The target is a DUF192 domain-containing protein from a Paracoccaceae bacterium.

Target sequence: MIWYFVSLLKFALPVFSGLFLYGNILNASDDSFCDPENLEIVTTNKLLLYKVEVADTVYTRQKGLMNRKHLPSNRGMLFIFDRLHYAKMWMKNTSVVLDIIFVNELGIITKIIREAEPFSLKIHSSNRPVKFVLEVPSFGKNSNLINVGNSISHCYIENK

Starting nanobody, numbered sequentially along its chain: QVQLQESGGGLVQAGGSLRLSCAASGHTDNLASMGWFRQAPGKEREFVGAIIWDDGSTSYADSVKDRFTISRDNAKNTVYLEMNNLKPEDTAVYYCAARTFVLLPSGRTTLKVYWGQGTQVTVSS

This is the structural model for those sequences.
């Protein structure tokens, strides 16, 4: 796999991981390797690391986390859509209790459905256009730290 | 501001081991993570591994995963890279990186990245 992240800083500052620079550099990208499994949630005072599967096709998005008997608390799924849209999510054939996290094109969390009921056909809507959805287990010690306004970092998400 | 000081680079024979250190100084009370990157001549800089400062969780590039270990000493604000079974393709400048939490005027929290100057590691065959 070939990946690029743009390091546009030139000065005395070297450029870095899949992280965005703040303050000293006009370019938000760095030189790090993209590992699509790595996802970070930036909260007020903690950096939460998740290992995610990526659902970026019609098939993988429709399947989601269906038929999973177990999902470790640091795992999850990042749904990536082709464009901004009003996302609609459900728990069909999904036995794991999940938090459904709606994320805009800049990686900002805009809505969280906590403890979505297993097997429910209830539709959970984003209520505003989003580019991504993150599903993670509800029972981890980190669940209470994730809030609307936090950002997610992933090599397929350009945070600005 | 955070300043990063790497040490421990040098020349080593293939199959050998080397330990790099990187000490963070300055405004380190909001440290979120530290990690290592490397850049071989003519190649792009690549991720080696990182450690989450709060809980010690680590992540590694596949190419180094069973050979390299990252650890930390919270009291010294220092991250280590223990490199074992070194190969000629591990030859590179190794850069330490640190990320700190920054509160934006908007009220959101983001990360700021700091880099060290790099230390040369050369693995001879």
């Amino acid at each position: 796999m070939i990946w690029y992240f743009v390091s546009l800083l030139k000065f005395a500052l070297p450029v870095f991981s899949g992280l965005f620079l703040y303050g000293n550099i006009l370019n938000a990208s760095d030189d790090s390797f993209c590992d699509p499994e790595n996802l970070e949630i930036v909260t007020t005072n903690k950096l939460l690391l998740y290992k995610v599967e990526v659902a970026d096709t019609v098939y993988t998005r429709q399947k989601g986390l269906m038929n999973r008997k177990h999902l470790p608390s640091n795992r999850g799924m990042l749904f990536i859509f082709d464009r901004l849209h009003y996302a609609k999510m459900w728990m069909k054939n999904t036995s794991v209790v999940l938090d459904i996290i709606f994320v805009n094109e800049l990686g900002i969390i805009t809505k969280i459905i906590r403890e979505a009921e297993p097997f429910s056909l209830k539709i959970h809507s984003s209520n505003r256009p989003v580019k991504f959805v993150l599903e993670v287990p509800s029972f981890g010690k980190n669940s209470n730290l994730i809030n609307v306004g936090n950002s997610i970092s992933h090599c397929y998400i350009e945070n600005k | 501001q955070v300043q990063l000081q790497e040490s421990g680079g040098g020349l080593v024979q293939a199959g050998g081991s080397l330990r790099l250190s990187c000490a963070a100084s300055g405004h380190t009370d909001n440290l979120a993570s530290m990690g290592w990157f490397r850049q071989a001549p003519g190649k792009e800089r690549e991720f080696v591994g990182a450690i989450i400062w709060d809980d010690g969780s680590t992540s590694y590039a596949d190419s180094v995963k069973d050979r390299f270990t990252i650890s930390r000493d919270n009291a010294k604000n220092t991250v280590y890279l223990e490199m074992n079974n070194l190969k000629p393709e591990d030859t590179a400048v190794y850069y330490c990186a640190a990320r700190t939490f920054v509160l934006l005027p908007s009220g959101r929290t983001t990360l700021k990245v700091y880099w060290g100057q790099g230390t040369q590691v050369t693995v001879s065959s």

All structures and outcomes here come from comparing computed predictions, and none is a measurement.

Trial 1. The binder's Leu111, in CDR3, rests against the target's Val42. What does the swap L111F do to the starting design, our baseline?

Result: The variant ranks far lower, with no dependable binding arrangement predicted. A rigid aromatic ring may fit poorly where a branched aliphatic chain sat.

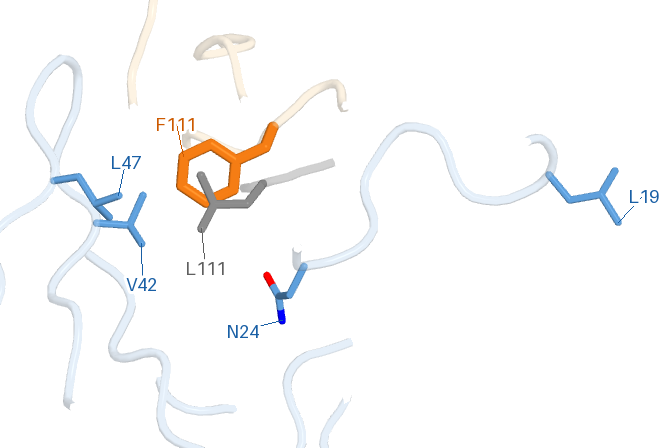
L111F near target Leu19, Asn24, Val42 and Leu47, with the old side chain gray, the new one orange and target residues blue. Dashes in these pictures mark polar contacts in a single prediction; the text goes by what most predictions agree on, which may be fewer bonds.

Trial 2. Ser33 in the binder's CDR1 grazes the target's Leu47. How does S33G fare?

Result: It ranks lower. The binder shifts, and Gly33 brushes target Trp3 instead. Glycine's flexibility may loosen the loop.

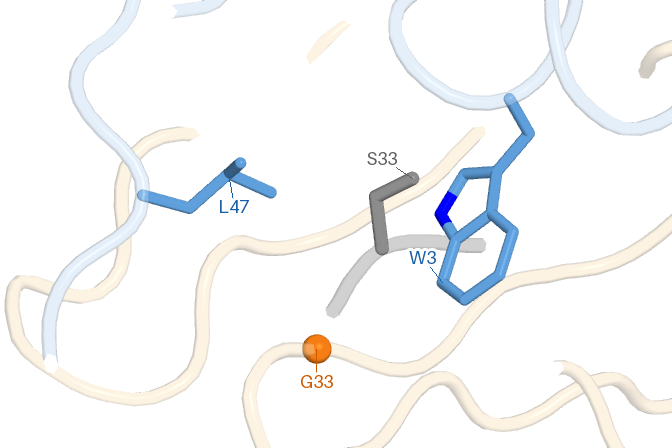
S33G with target Trp3 and Leu47.

Trial 3. The binder's Phe101, in CDR3, lies against target Val42, Asn45, Lys46 and Leu47. What if it changes along with Ser33 and Leu111, neighbors of target Leu47 and Val42, in S33A+F101E+L111M?

Result: The combination ranks far lower and cannot be placed reliably. Putting a charge beside hydrophobic residues could be costly, but no single swap can be blamed.

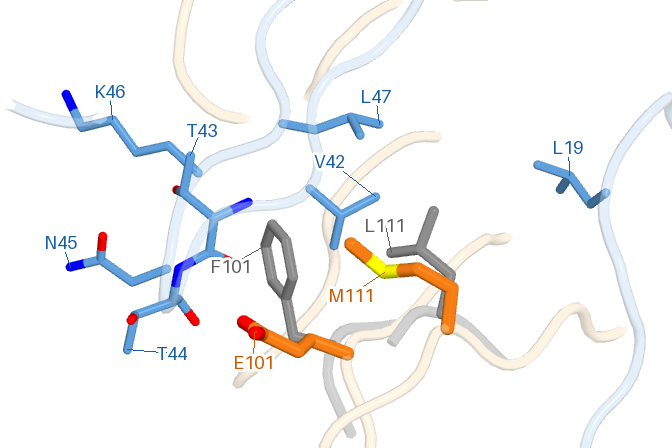
L111M and F101E laid onto the earlier pose, with target Leu19 and Val42 through Leu47.

Trial 4. What about F101Y alone, which adds a hydroxyl to the ring touching target Val42 and Asn45 through Leu47?

Result: Even this small addition ranks far lower, leaving the binder's position uncertain. The hydroxyl may lack room or a hydrogen-bond partner.

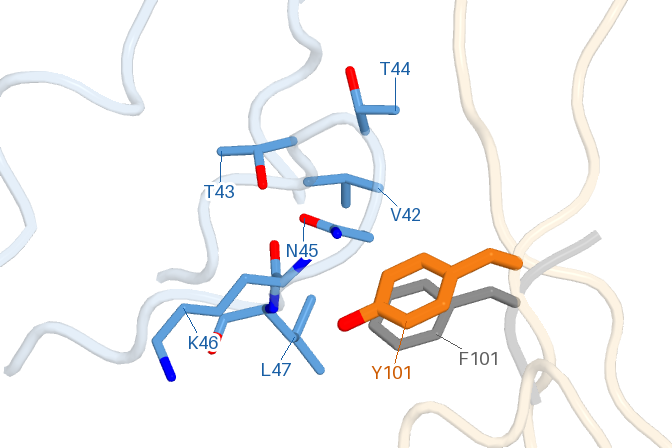
F101Y beside target Val42 through Leu47.

Trial 5. Asp54 in the binder's CDR2 forms a salt bridge with target Lys46, which binder Phe101 also touches. What comes of D54Y+F101M?

Result: The pair ranks higher and becomes the baseline. Tyr54 lies against target Lys46, Leu48 and Leu145 and hydrogen-bonds to Asn142, while Met101 keeps contact with target Asn45 and Lys46. As the binder shifts, its Ala32 meets target Leu47, its Ile52 reaches Leu49, and its Thr109 hydrogen-bonds to the Thr44 backbone. Broader hydrophobic contact probably outweighs the lost salt bridge, though this trial cannot divide the credit.

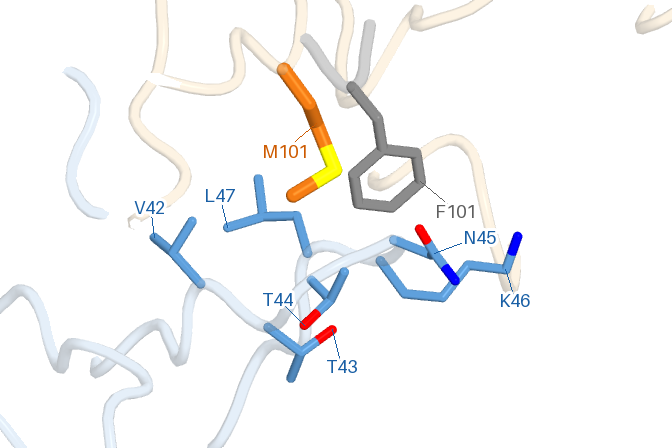
F101M beside target Val42 through Leu47.

Trial 6. In CDR2, the binder's Ile52 sits against target Leu47 and Leu49, and its Ser59 touches target Met1, hydrogen-bonding to the backbone. Where does I52L+S59I land?

Result: It ranks far lower, and no trustworthy complex emerges. Leucine branches differently from isoleucine, and Ile59 has no hydroxyl to offer. Either change could be responsible.

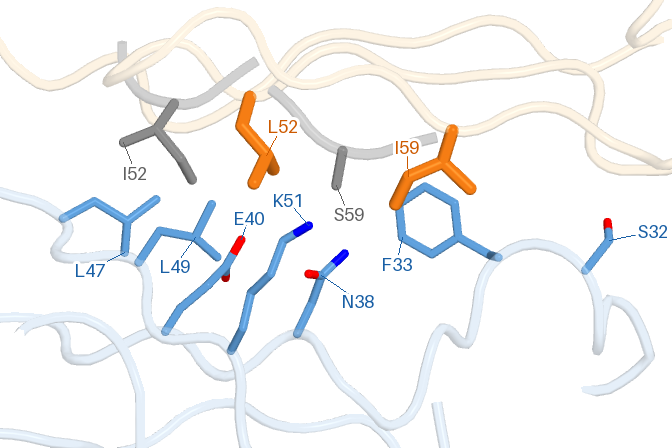
I52L and S59I with target residues including Asn38, Glu40, Leu47 and Leu49.

Trial 7. The binder's Ser33 skims target Trp3 and Leu47, its Ser59 bonds to Met1, and its Ala98 in CDR3 just reaches Trp3. What follows from S33P+S59V+A98P?

Result: This set ranks far lower, without a credible docking position. The prolines may distort their loops, and valine cannot replace serine's hydrogen bond, but these effects are not separated.

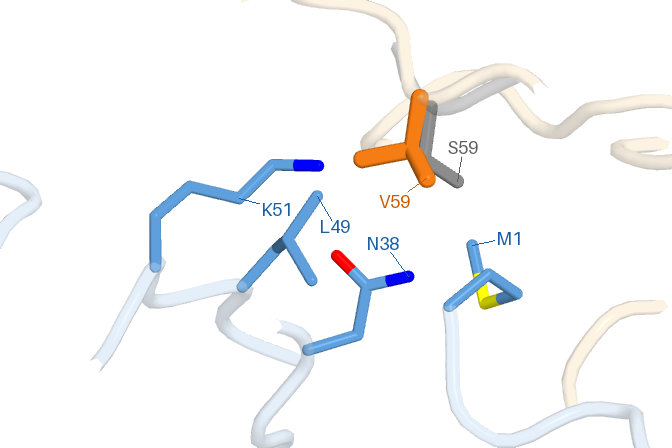
S59V laid onto the earlier pose, with target Met1, Asn38, Leu49 and Lys51.

Trial 8. How does S33R change things, given serine's light contact with target Trp3 and Leu47?

Result: Arginine ranks far lower, and the predicted complex becomes unreliable. Since glycine also lost ground, the position may need a small side chain rather than a long one or none.

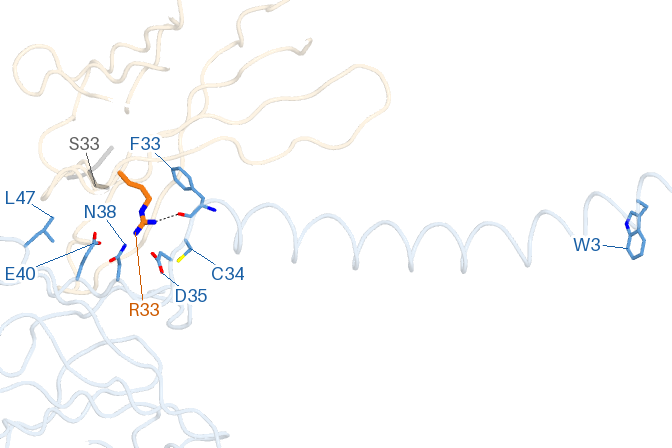
S33R with target residues including Trp3, Asp35, Glu40 and Leu47.

Trial 9. The binder's Ile51 in CDR2 has no consistent target contact, while its Ala97 in CDR3 rests on target Trp3. What happens with I51Y+A97W?

Result: The design ranks far lower and docks differently. Neither new ring keeps in touch with the target, so their bulk may instead disturb the nanobody's own packing.

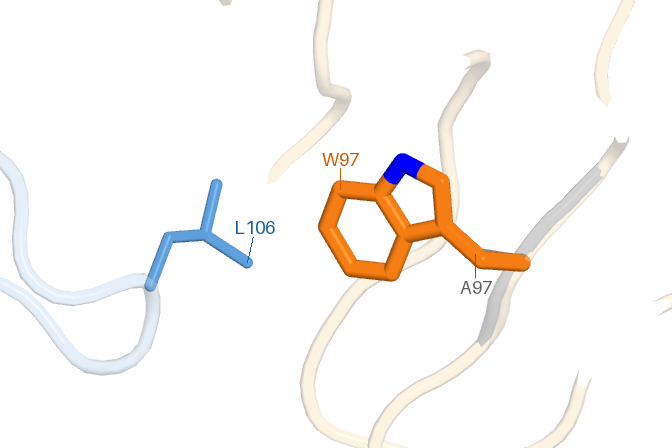
A97W near target Leu106, with the old binder laid onto the new pose.

Trial 10. The binder's Tyr54 touches target Lys46, Leu48 and Leu145 and hydrogen-bonds to Asn142. What is the effect of Y54N?

Result: It ranks far lower, with no secure placement. Asparagine can still form hydrogen bonds, but probably lacks the reach and nonpolar surface to cover the target's leucines.

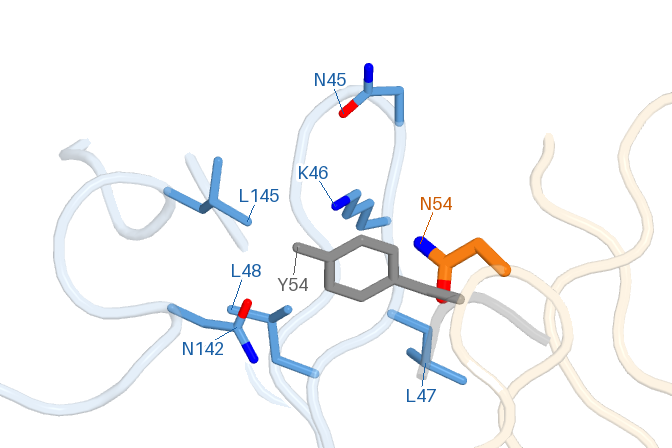
Y54N with target Lys46, Leu48, Asn142, Leu145 and their neighbors.

Trial 11. Leu103 in the binder's CDR3 makes no lasting contact with the target. Does L103R matter?

Result: It ranks higher and joins the baseline. The binder shifts, and Arg103 only brushes target Thr44, too little to explain the gain. A charged side chain may simply suit an exposed position better.

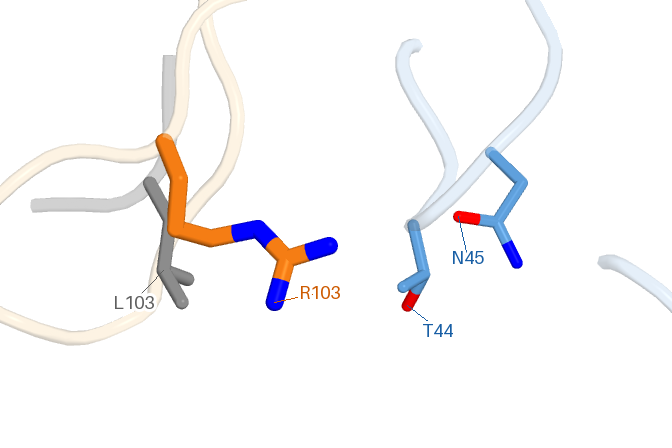
L103R near target Thr44 and Asn45.

Trial 12. The binder's Arg108, in CDR3, leans on target Ile108. How does R108Q compare?

Result: The ranking is essentially unchanged, and the baseline keeps arginine. After a shift, Gln108 lightly touches target Ile108, Gly149 and Ser151. Positive charge appears dispensable here.

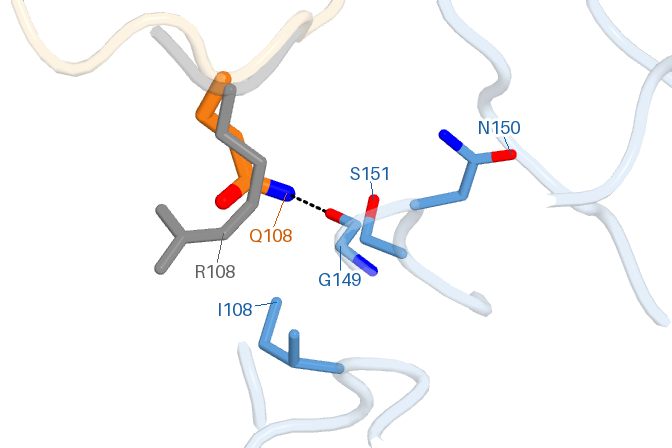
R108Q with target Ile108, Gly149, Asn150 and Ser151.

Trial 13. Lys112 and Val113 in the binder's CDR3 both graze target Ile25. What does K112I+V113A bring?

Result: It ranks about level, so neither swap is kept. The binder moves, and neither new residue holds a target contact, suggesting that the touch on Ile25 contributes little.

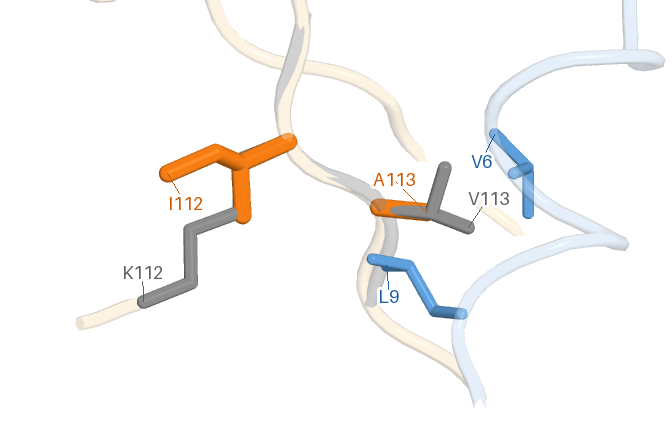
V113A and K112I near target Val6 and Leu9, with the old binder laid onto the new pose.

Trial 14. Y54D returns the starting aspartate to the binder position that touches target Lys46, Leu48, Asn142 and Leu145. How does it do in this setting?

Result: The reversal ranks far lower. The binder shifts and Asp54 regains the salt bridge to target Lys46, but contact with the leucines and Asn142 is lost. Together with Y54N, this suggests that tyrosine's large ring is worth more here than a short polar or charged group.

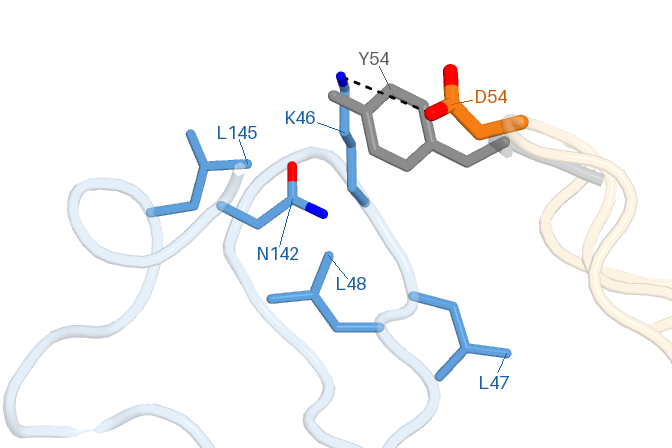
Y54D with target Lys46, Leu47, Leu48, Asn142 and Leu145.

Trial 15. The binder's Ala50 and Trp53, in CDR2, have no regular target contacts, and its Val113 skims target Ile25. What about A50K+W53V+V113P?

Result: These swaps rank higher and are carried forward. Lys50 forms a salt bridge with target Glu40, and in the shifted complex binder Ser59 hydrogen-bonds to target Asn38. Val53 and Pro113 make no sustained contact. The new charge pair is a plausible cause, though none of the swaps is tested alone.

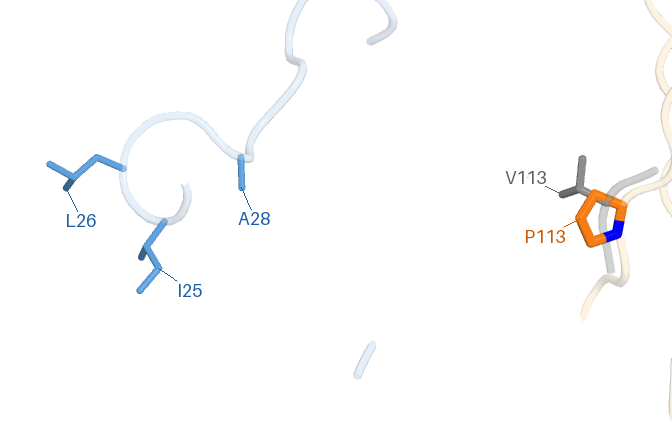
V113P near target Ile25, Leu26 and Ala28.

The best design overall carries A50K+W53V+D54Y+F101M+L103R+V113P. It ranks far higher than the start, and its interface is predicted with confidence.

Final sequence: QVQLQESGGGLVQAGGSLRLSCAASGHTDNLASMGWFRQAPGKEREFVGKIIVYDGSTSYADSVKDRFTISRDNAKNTVYLEMNNLKPEDTAVYYCAARTMVRLPSGRTTLKPYWGQGTQVTVSS

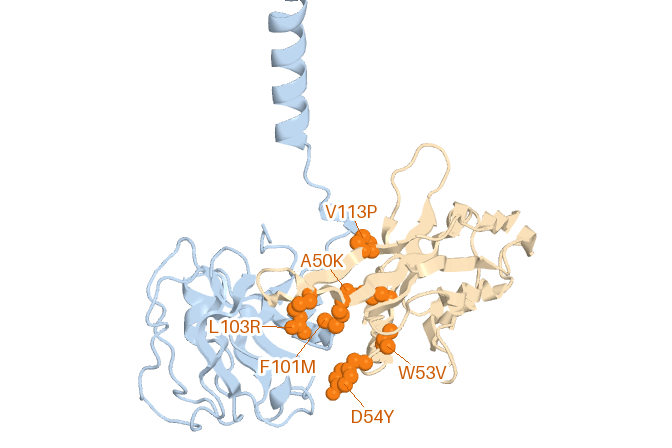
The whole final complex, with the target pale blue, the binder pale orange and side chains that differ from the start as orange spheres.

The predictions favor a binder that covers the target's stretch from Asn38 to Leu49 with well-fitted, largely nonpolar side chains. The clearest preference is for tyrosine at binder position 54, spanning target Lys46, Leu48 and Leu145. Around it, binder Ile52 covers target Leu47 and Leu49, Ala32 meets Leu47, Leu111 lies on Val42 and Leu47, and Met101 lies along Asn45 and Lys46.

Polar contacts complete the modelled interface. The binder's positively charged Lys50 and Arg99 pair with target Glu40, while its Ser59 and Thr109 hydrogen-bond to target Asn38 and the Thr44 backbone. Arginine is favored over leucine at binder position 103, and positions 108, 112 and 113 appear more forgiving.

In the binder, the predictions argue against aspartate or asparagine at 54, phenylalanine at 111, tyrosine at 101, and glycine or arginine in place of Ser33. Replacing Ser59 with a hydrophobic residue, putting large rings at 51 and 97, or placing prolines at 33 and 98 also looks unfavorable, although that evidence comes only from combined swaps.